Q: Which surface of the immunity protein Imm1, from Streptomycetaceae, does this nanobody cover?

Target: MSEQPAERWEFTDRPPGSGAAAGPGGDAVGELRRRIAGGRGENWLRSSRGRELAVVSNGERAMVMLLAGPGDPGEHAVDPGADGWSDGFLLADGQQDEYPDADTVPLDRALELVGHLLETGAPPADAPWSVDR

Starting nanobody: QLQLVESGGGLVQPGGSLRLSCEASGSTISIYIMAWYRQAPGKQRELVAWIKNDGTTYYADSVKGRFTISRDNAKNTVYLQMNSLRPEDTAIYYCAARRSPYPGSKKHWGKGTPVTVSS

Structure prediction before any mutation:
């Protein structure tokens, strides 16, 4: 009967409806890029449908993880064939994470994936992806 | 909760070998990514090696070919075989575990076992 509104995404450190979210009128990717460039590497978004998206970057690479809700082990972007690891993923609580490069992607790729996900509700169909459940 | 206790550290001459053990209790390690870190005086803690629950391993460049991480889920234990030791390997070695490679998962740390490589 009623049309389902587009899924809206908001940064979790902002009041609901602040206007910096993806969806109609939002520019979440631009905001995410500015945050990372300014040294804020851990960023979380929550959707109007209860999903969560984490983007944790060291400025060169990012872990991109999609959660169906709190406590979900989630799914994350992968970079098959990358065989190193990277550090410097500083979380807001002071914990520094390290990830195999295969479990991260280059930052520009991460932002492309996030943009597609926020607009369509899913990562690009050809994007390598891991279900961690 | 998961607790980790390292052992096997000590004093060894350059070129020698040591085998570190990390025995876990409170939970099975089969669901954890297990790792060894080390911290030398005046330096930040650094990753040495990790082993995923599927057996995939990774090593820091400084230890490749010399160190081997392994896990024995039946004994709830992770090992670090350290061969061809050098003075720059001197550090406190820590066992660590985290549930999965996602942000915000809490790392569980052992108390550390000291390794000194000197003549």
């Amino acid at each position: 009967m009623s049309e389902q509104p587009a899924e809206r995404w908001e940064f979790t450190d902002r009041p609901p409806g602040s206007g910096a979210a993806a969806g109609p009128g939002g520019d979440a990717v631009g905001e995410l890029r500015r945050r990372i460039a300014g040294g804020r590497g851990e960023n979380w978004l929550r959707s109007s449908r209860g999903r969560e998206l984490a983007v944790v970057s060291n400025g060169e690479r990012a872990m991109v993880m999609l959660l169906a809700g709190p406590g979900d082990p989630g799914e994350h972007a992968v970079d098959p064939g990358a065989d190193g690891w990277s550090d410097g993923f500083l979380l807001a609580d002071g914990q520094q994470d390290e990830y195999p490069d295969a479990d991260t992607v280059p930052l520009d790729r991460a932002l492309e994936l996030v943009g597609h996900l926020l607009e369509t509700g899913a990562p690009p169909a050809d994007a390598p992806w891991s279900v961690d459940r | 909760q998961l607790q980790l206790v390292e052992s096997g550290g000590g004093l060894v001459q350059p070129g020698g070998s040591l085998r570190l053990s990390c025995e876990a209790s409170g939970s099975t390690i089969s669901i954890y990514i297990m790792a060894w870190y080390r911290q030398a005086p005046g330096k930040q803690r650094e990753l040495v090696a990790w082993i995923k629950n599927d057996g995939t391993t990774y090593y820091a460049d400084s230890v490749k070919g010399r160190f081997t991480i392994s896990r024995d889920n039946a004994k709830n234990t992770v090992y670090l075989q350290m061969n061809s030791l050098r003075p720059e390997d001197t550090a406190i070695y820590y066992c660590a575990a985290r549930r999965s490679p996602y942000p915000g998962s809490k790392k569980h740390w052992g108390k550390g076992t000291p390794v000194t490589v000197s003549s």

A: It covers several strands and neighbouring loops. The binder's CDR3 loop lies on a hydrophobic patch formed by target Val56, Met63 and Met65. Binder Lys52, Arg98 and Lys107 form salt bridges with target Asp103, Asp97 and Glu98, respectively, while binder Trp50, in CDR2, rests against target Pro100. All structures and outcomes here are computed, with no experiment behind them.

Q: The first round changes binder proline 101 to tryptophan and tyrosine 102 to lysine. What happens?

A: A large predicted gain makes this the baseline, the design that subsequent replacements build on. In CDR3, Pro101 touches only target Met63, whereas tryptophan also reaches Tyr99, Pro100 and Asp103. Lysine keeps tyrosine's contact with target Met65 and adds Trp44 and Leu67. Broader packing probably outweighs the hydrogen bonds lost to target Gln95 and Gln96, though this round cannot divide the credit.

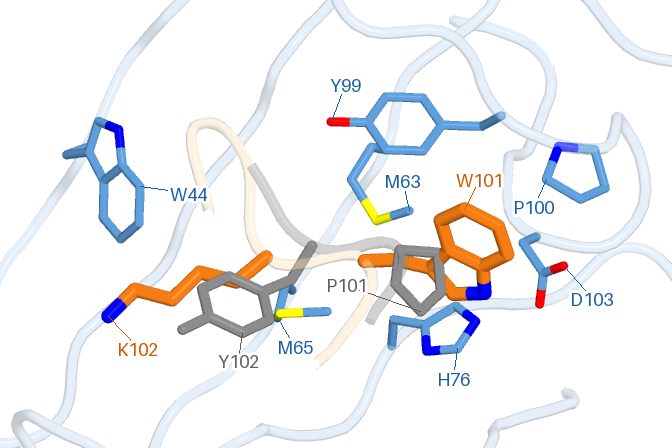
Proline 101 to tryptophan and tyrosine 102 to lysine, old side chains gray and new ones orange, with target Trp44, Met63 and Tyr99 in blue. The close-ups each come from a single predicted structure, whose polar contacts are dashed; the text follows the consensus of the predictions, so the two can differ.

Q: What about arginine 98 to isoleucine with tryptophan 101 to glycine?

A: The predicted loss is large. The pair removes a salt bridge to target Asp97 and the broad ring lying against Met63 and Tyr99. No reliable binding arrangement emerges, so the new contacts are unknown.

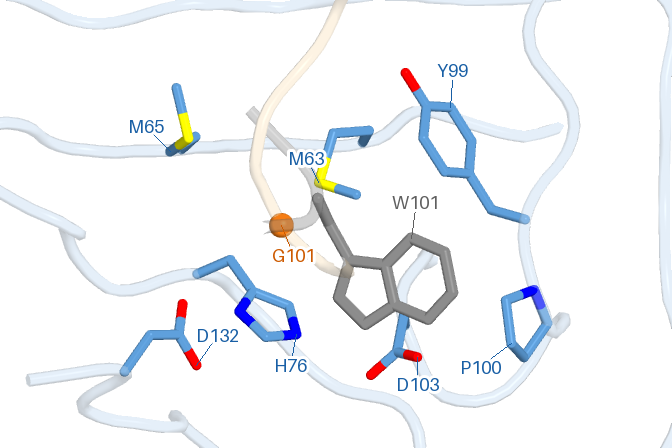
Tryptophan 101 to glycine, with target Met63, Tyr99 and Pro100.

Q: And lysine 52 to tyrosine with serine 100 to phenylalanine?

A: They bring a large predicted loss. Tyrosine only grazes target Pro100 and Asp103, and lacks the charge for lysine's salt bridge. Serine, in CDR3, hydrogen-bonds to the backbone of target Pro73, while phenylalanine finds no stable partner. Binder Trp50 loses packing too, so the damage may be shared.

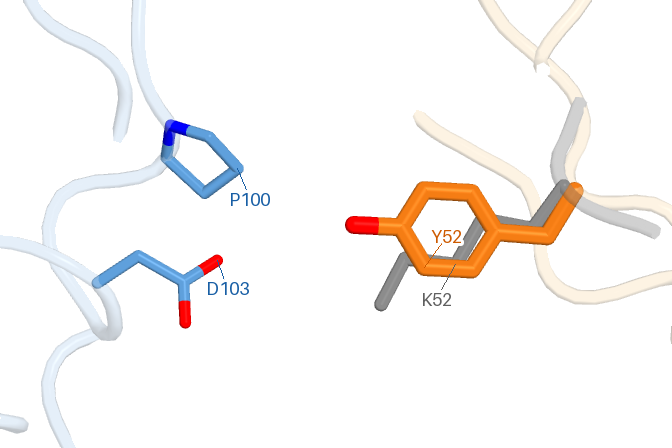
Lysine 52 to tyrosine near target Pro100 and Asp103, with the old binder laid onto the new pose.

Q: How does proline 103 to leucine fare?

A: This single replacement gives a large predicted loss. The CDR3 proline sits against target Trp44, Ala54, Val56 and Met63. Leucine trades Ala54 and Met63 for Met65 and Leu91, and binder Trp101 also loses target Met63. Hydrophobicity alone seems insufficient; proline's rigid ring may shape the loop for its neighbours.

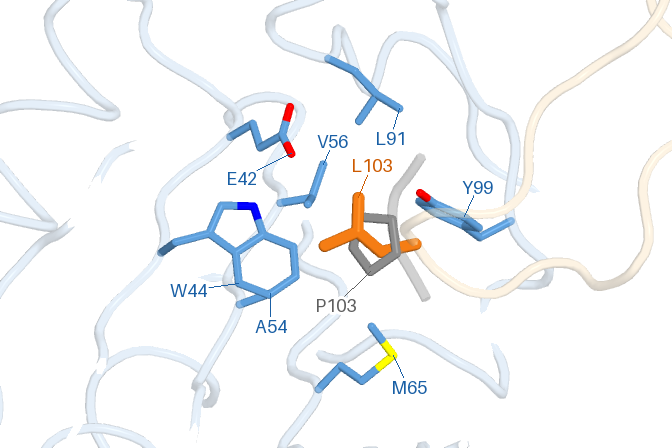
Proline 103 to leucine, with target Trp44, Ala54, Val56 and Leu91.

Q: What follows from tryptophan 50 to tyrosine and glycine 104 to alanine?

A: A large loss is predicted. Tryptophan spans target Glu98, Tyr99 and Pro100, but the smaller tyrosine meets Trp85 instead. Glycine's backbone hydrogen bond to target Asp97 disappears, and alanine merely brushes Trp44. Either change could be responsible.

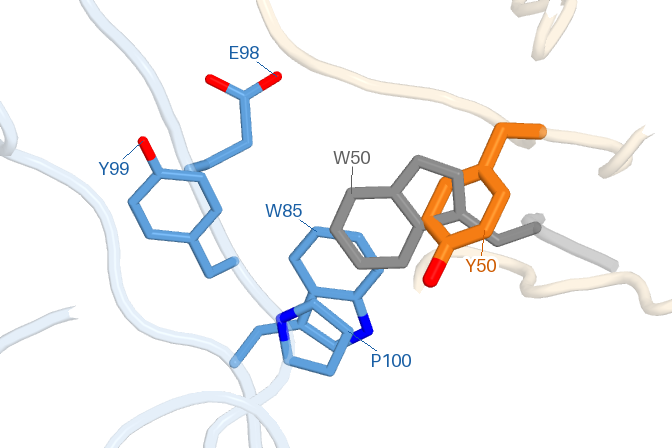
Tryptophan 50 to tyrosine, with target Trp85, Glu98, Tyr99 and Pro100.

Q: What does proline 103 to threonine do?

A: It causes a large predicted loss. Threonine keeps target Val56 and adds Met65, but gives up Trp44, Ala54 and Met63. Binder Lys102 gains a salt bridge to target Asp132 while binder Lys52 loses its own. A more flexible, polar residue probably suits this hydrophobic patch poorly.

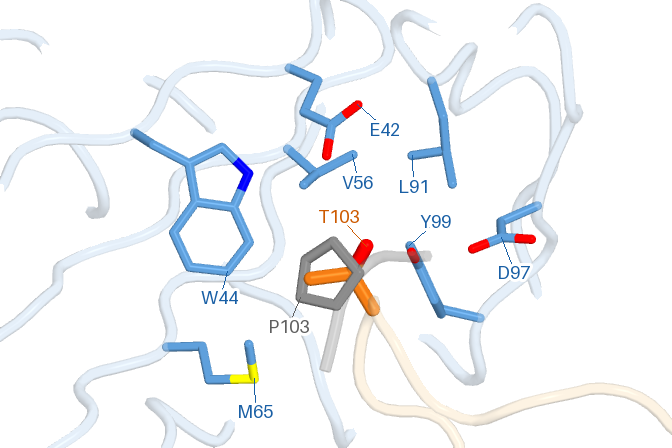
Proline 103 to threonine, with target Trp44, Val56 and Met65.

Q: And proline 103 to valine?

A: That is a predicted loss, though smaller than with leucine or threonine. Valine touches the same target residues as leucine, and binder Trp101 again loses target Met63. Being compact and nonpolar, valine may come closer to proline while still lacking its backbone constraint.

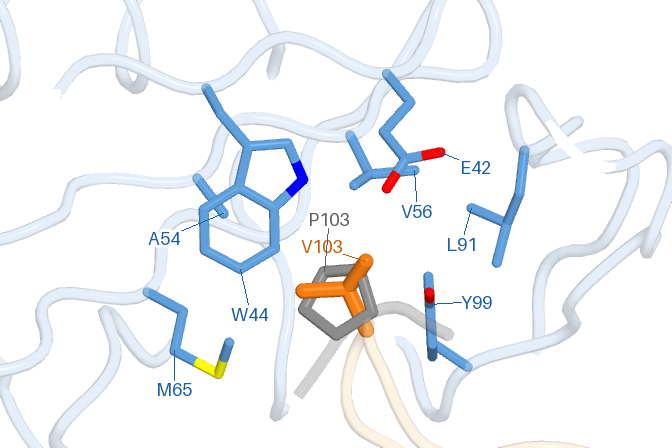
Proline 103 to valine, with target Trp44, Val56, Met65 and Leu91.

Q: How about tryptophan 50 to asparagine with serine 100 to leucine?

A: The result is a large predicted loss. Asparagine meets target Trp85 in place of the stretch from Glu98 to Pro100, and leucine loses serine's hold on target Pro73. The whole binder shifts, and its Trp101 leaves target Tyr99 and Pro100, suggesting that one or both original residues help set the orientation.

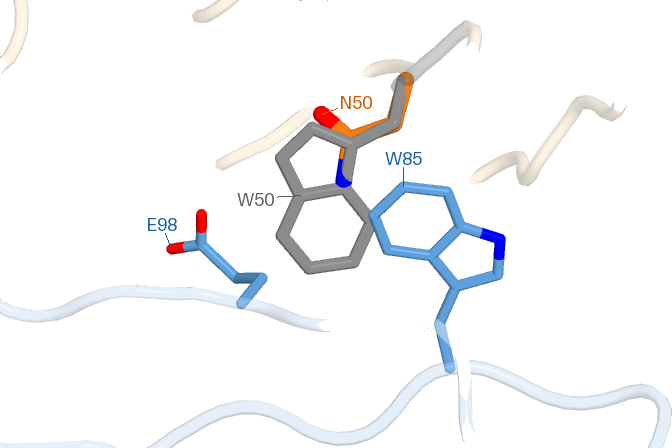
Tryptophan 50 to asparagine near target Trp85 and Glu98, with the old binder laid onto the new pose.

Q: What comes of serine 105 to phenylalanine?

A: It yields a predicted gain and joins the baseline. This CDR3 serine hardly reaches target Gln95, whereas phenylalanine lies against target Pro73. Aromatic faces pack well on proline rings, which plausibly explains the benefit even though binder Pro103 loses target Met63.

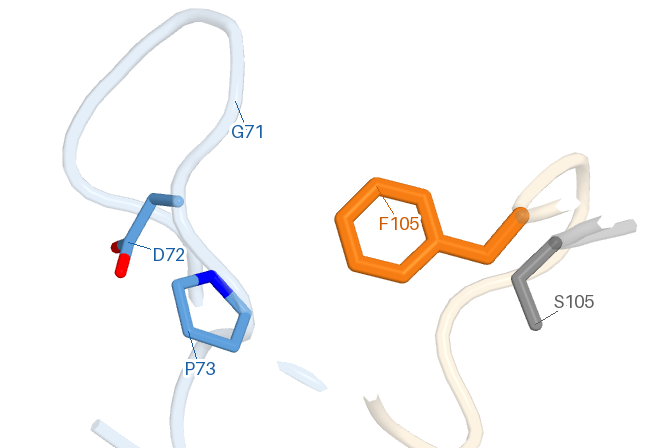
Serine 105 to phenylalanine, with target Gly71, Asp72 and Pro73.

Q: What about arginine 99 to glutamate with tryptophan 101 to tyrosine?

A: Together they give a predicted loss. Arginine touches target Pro73 and hydrogen-bonds to the backbone of Asp132; glutamate makes no lasting contact, perhaps because this surface is already acidic. Tyrosine keeps target Met63 and Tyr99 and hydrogen-bonds to Asp103, but misses His76 and Pro100, which tryptophan reaches in this baseline.

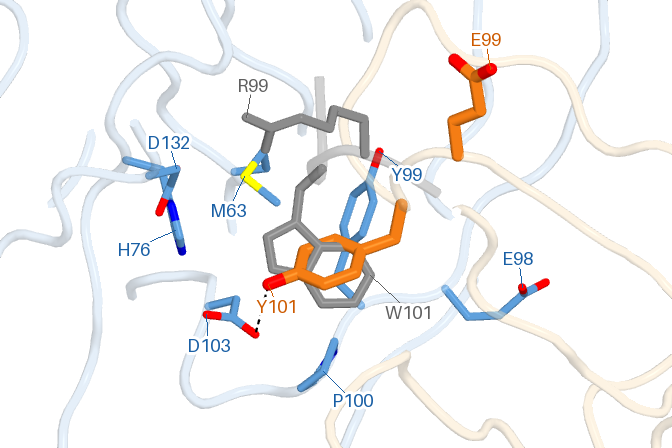
Arginine 99 to glutamate and tryptophan 101 to tyrosine, with target Met63, Asp103 and Asp132.

Q: And arginine 99 to valine with proline 103 to tyrosine?

A: Here the predicted loss is large. Arginine's link to target Asp132 and proline's fit against target Trp44, Ala54 and Val56 are both given up. Tyrosine may be too bulky, but the variant cannot be placed reliably enough to tell.

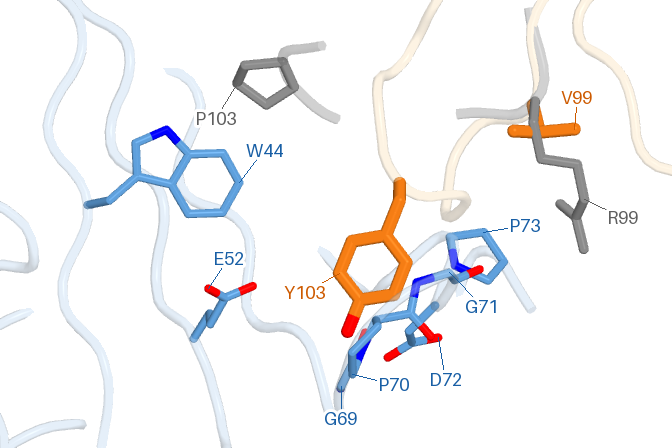
Arginine 99 to valine and proline 103 to tyrosine, laid onto the baseline pose near target Trp44 and Pro73.

Q: Suppose serine 100 to aspartate accompanies proline 103 to tyrosine?

A: Again a large loss is predicted. The residues that hold target Pro73 and Val56 both change, and the binder's position is uncertain. Tyrosine 103 is common to both rounds, which casts suspicion on it without isolating it.

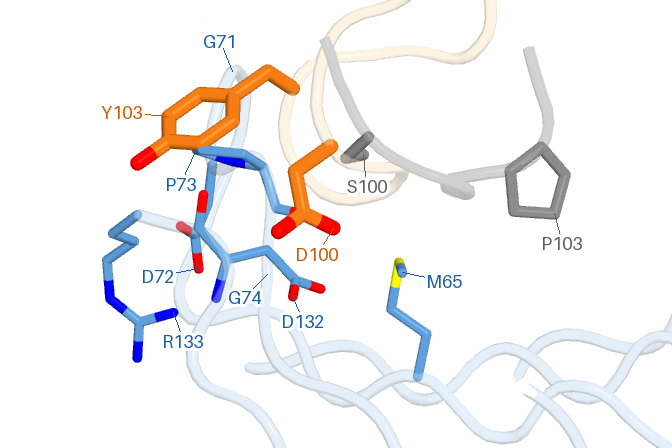
Serine 100 to aspartate and proline 103 to tyrosine, laid onto the baseline pose near target Met65, Pro73 and Asp132.

Q: How do arginine 99 to aspartate and serine 100 to glycine fare?

A: They amount to a predicted loss. Neither new residue holds the target steadily, so the hydrogen bonds to the backbones of target Asp132 and Pro73 go. Binder Phe105 also leaves Pro73, suggesting that these CDR3 positions grip that loop together.

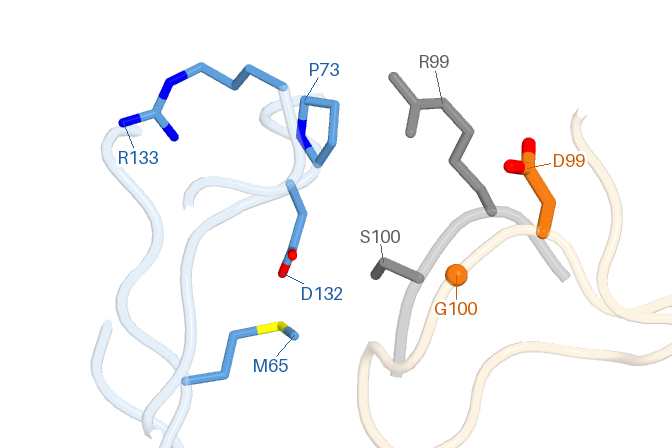
Arginine 99 to aspartate and serine 100 to glycine, with target Pro73 and Asp132.

Q: What happens with tyrosine 58 to valine and phenylalanine 105 to tryptophan?

A: A predicted gain carries both into the baseline. By now the CDR2 tyrosine touches target Pro100 and Ala102 and hydrogen-bonds to Asp103; valine drops that bond and nestles against Trp85 and Pro100. Tryptophan keeps phenylalanine's contact with target Pro73 and extends to Asp72. Better packing at either site could account for it.

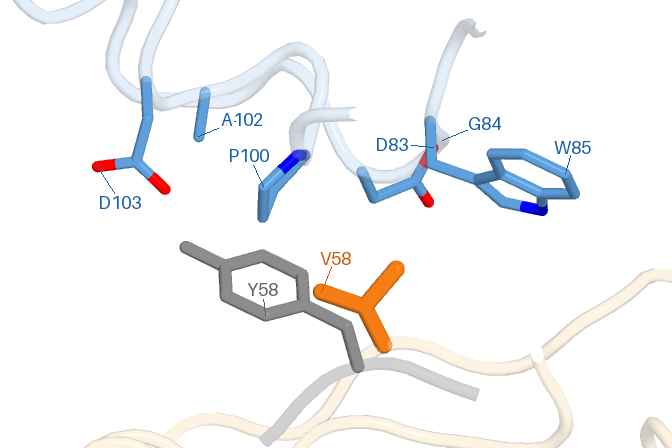
Tyrosine 58 to valine, with target Trp85, Pro100, Ala102 and Asp103.

Q: And tryptophan 101 to proline?

A: Restoring the starting residue produces a large predicted loss. Proline keeps target Met63 and Tyr99 and adds Met65, His76 and Asp132, but loses Pro100 and Asp103. Binder Trp50, Lys52 and Val58 also shed contacts. This isolates tryptophan's value: its broad ring may seat CDR3 in a way that lets CDR2 pack too.

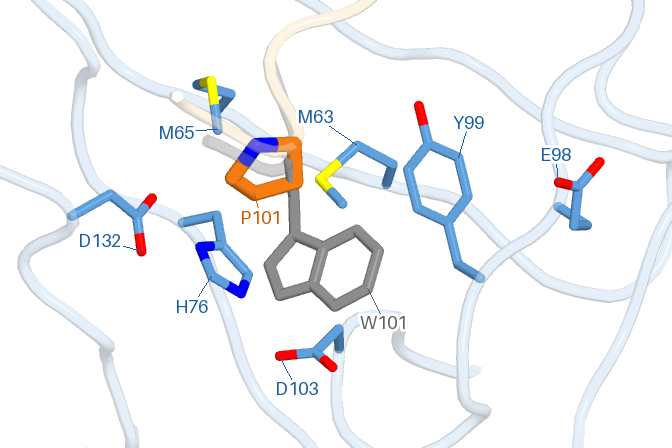
Tryptophan 101 to proline, with target Met63, His76, Tyr99 and Asp103.

Q: What about tryptophan 101 to valine with proline 103 to serine?

A: The pair shows a large predicted loss. The original residues cover target Ala54, Val56, Met63, Met65 and Tyr99 between them, and no trustworthy arrangement is found for the variant. That fits the sensitivity each position shows alone.

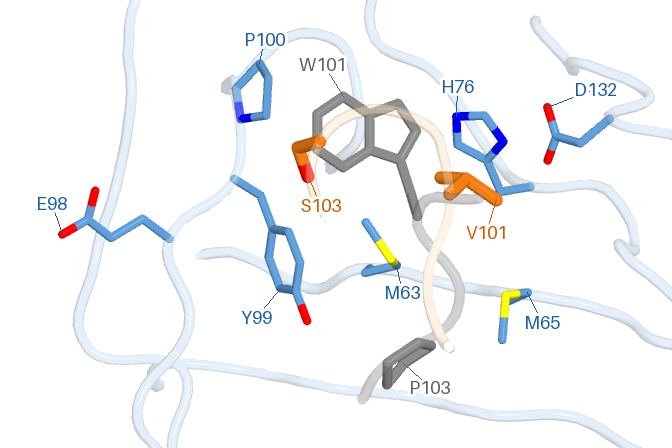
Tryptophan 101 to valine and proline 103 to serine, with target Met63, Met65 and Tyr99.

Q: What do valine 58 to asparagine and tryptophan 101 to glycine do?

A: They lead to a large predicted loss. A polar group replaces valine beside target Trp85 and Pro100, and the ring over target Met63 vanishes. The new contacts cannot be resolved, though removing tryptophan could plausibly suffice.

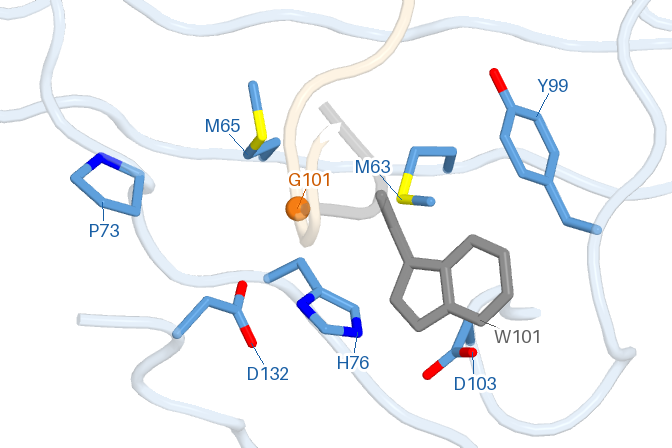
Tryptophan 101 to glycine, with target Met63, Tyr99 and Asp103.

Q: And lysine 106 to serine?

A: The prediction is essentially unchanged, and the baseline keeps lysine. It only skims target Gln95, and serine has no consistent partner, so this CDR3 side chain appears to contribute little.

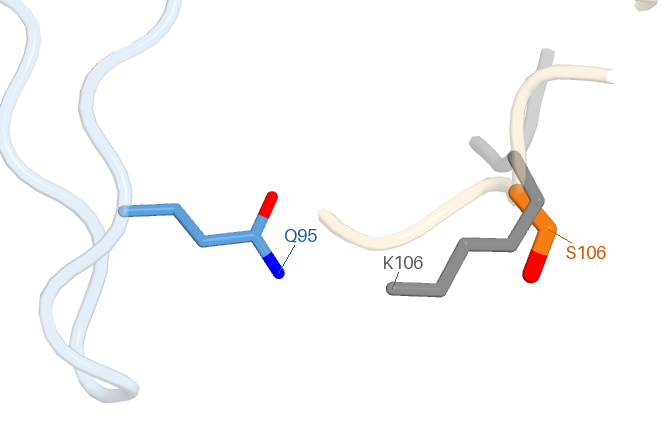
Lysine 106 to serine, with target Gln95.

Q: Which design comes out best overall?

A: The best is this one: QLQLVESGGGLVQPGGSLRLSCEASGSTISIYIMAWYRQAPGKQRELVAWIKNDGTTVYADSVKGRFTISRDNAKNTVYLQMNSLRPEDTAIYYCAARRSWKPGWKKHWGKGTPVTVSS

It differs from the start by tyrosine 58 to valine, proline 101 to tryptophan, tyrosine 102 to lysine and serine 105 to tryptophan. The overall predicted gain is large, and the interface is modelled with confidence.

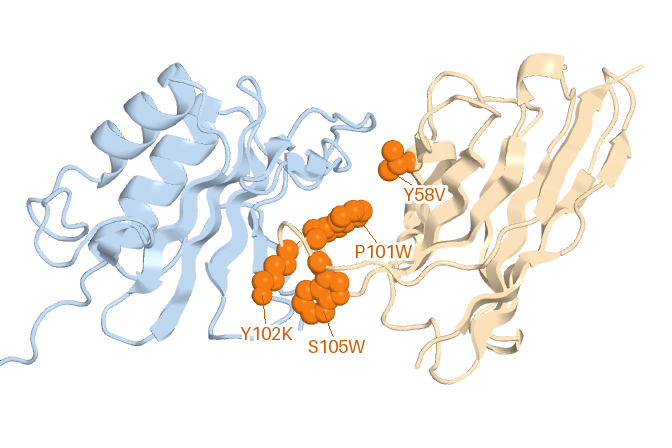
The whole final complex, with the target pale blue, the binder pale orange and side chains that differ from the start as orange spheres.

Q: What does this target want from a binder?

A: The predictions favor a CDR3 with a broad tryptophan at 101, over target Met63, Tyr99 and Pro100, and a compact, rigid proline at 103, over target Ala54 and Val56. They also favor an aromatic ring at binder 105 against target Pro73. Single replacements support all three.

Evidence elsewhere comes from paired replacements and is less certain. It favors binder Trp50 and Val58 for packing around target Trp85 and Pro100, and a positive Lys52 opposite target Asp103. Binder Arg99, Ser100 and Gly104 supply hydrogen bonds, while binder Lys102 lays its long side chain against target Trp44 and Leu67.

The predictions disfavor shrinking binder Trp101 or replacing Pro103, even with another hydrophobic residue. More tentatively, they argue against smaller residues at binder 50, acidic ones at 99 and bulky ones at 100.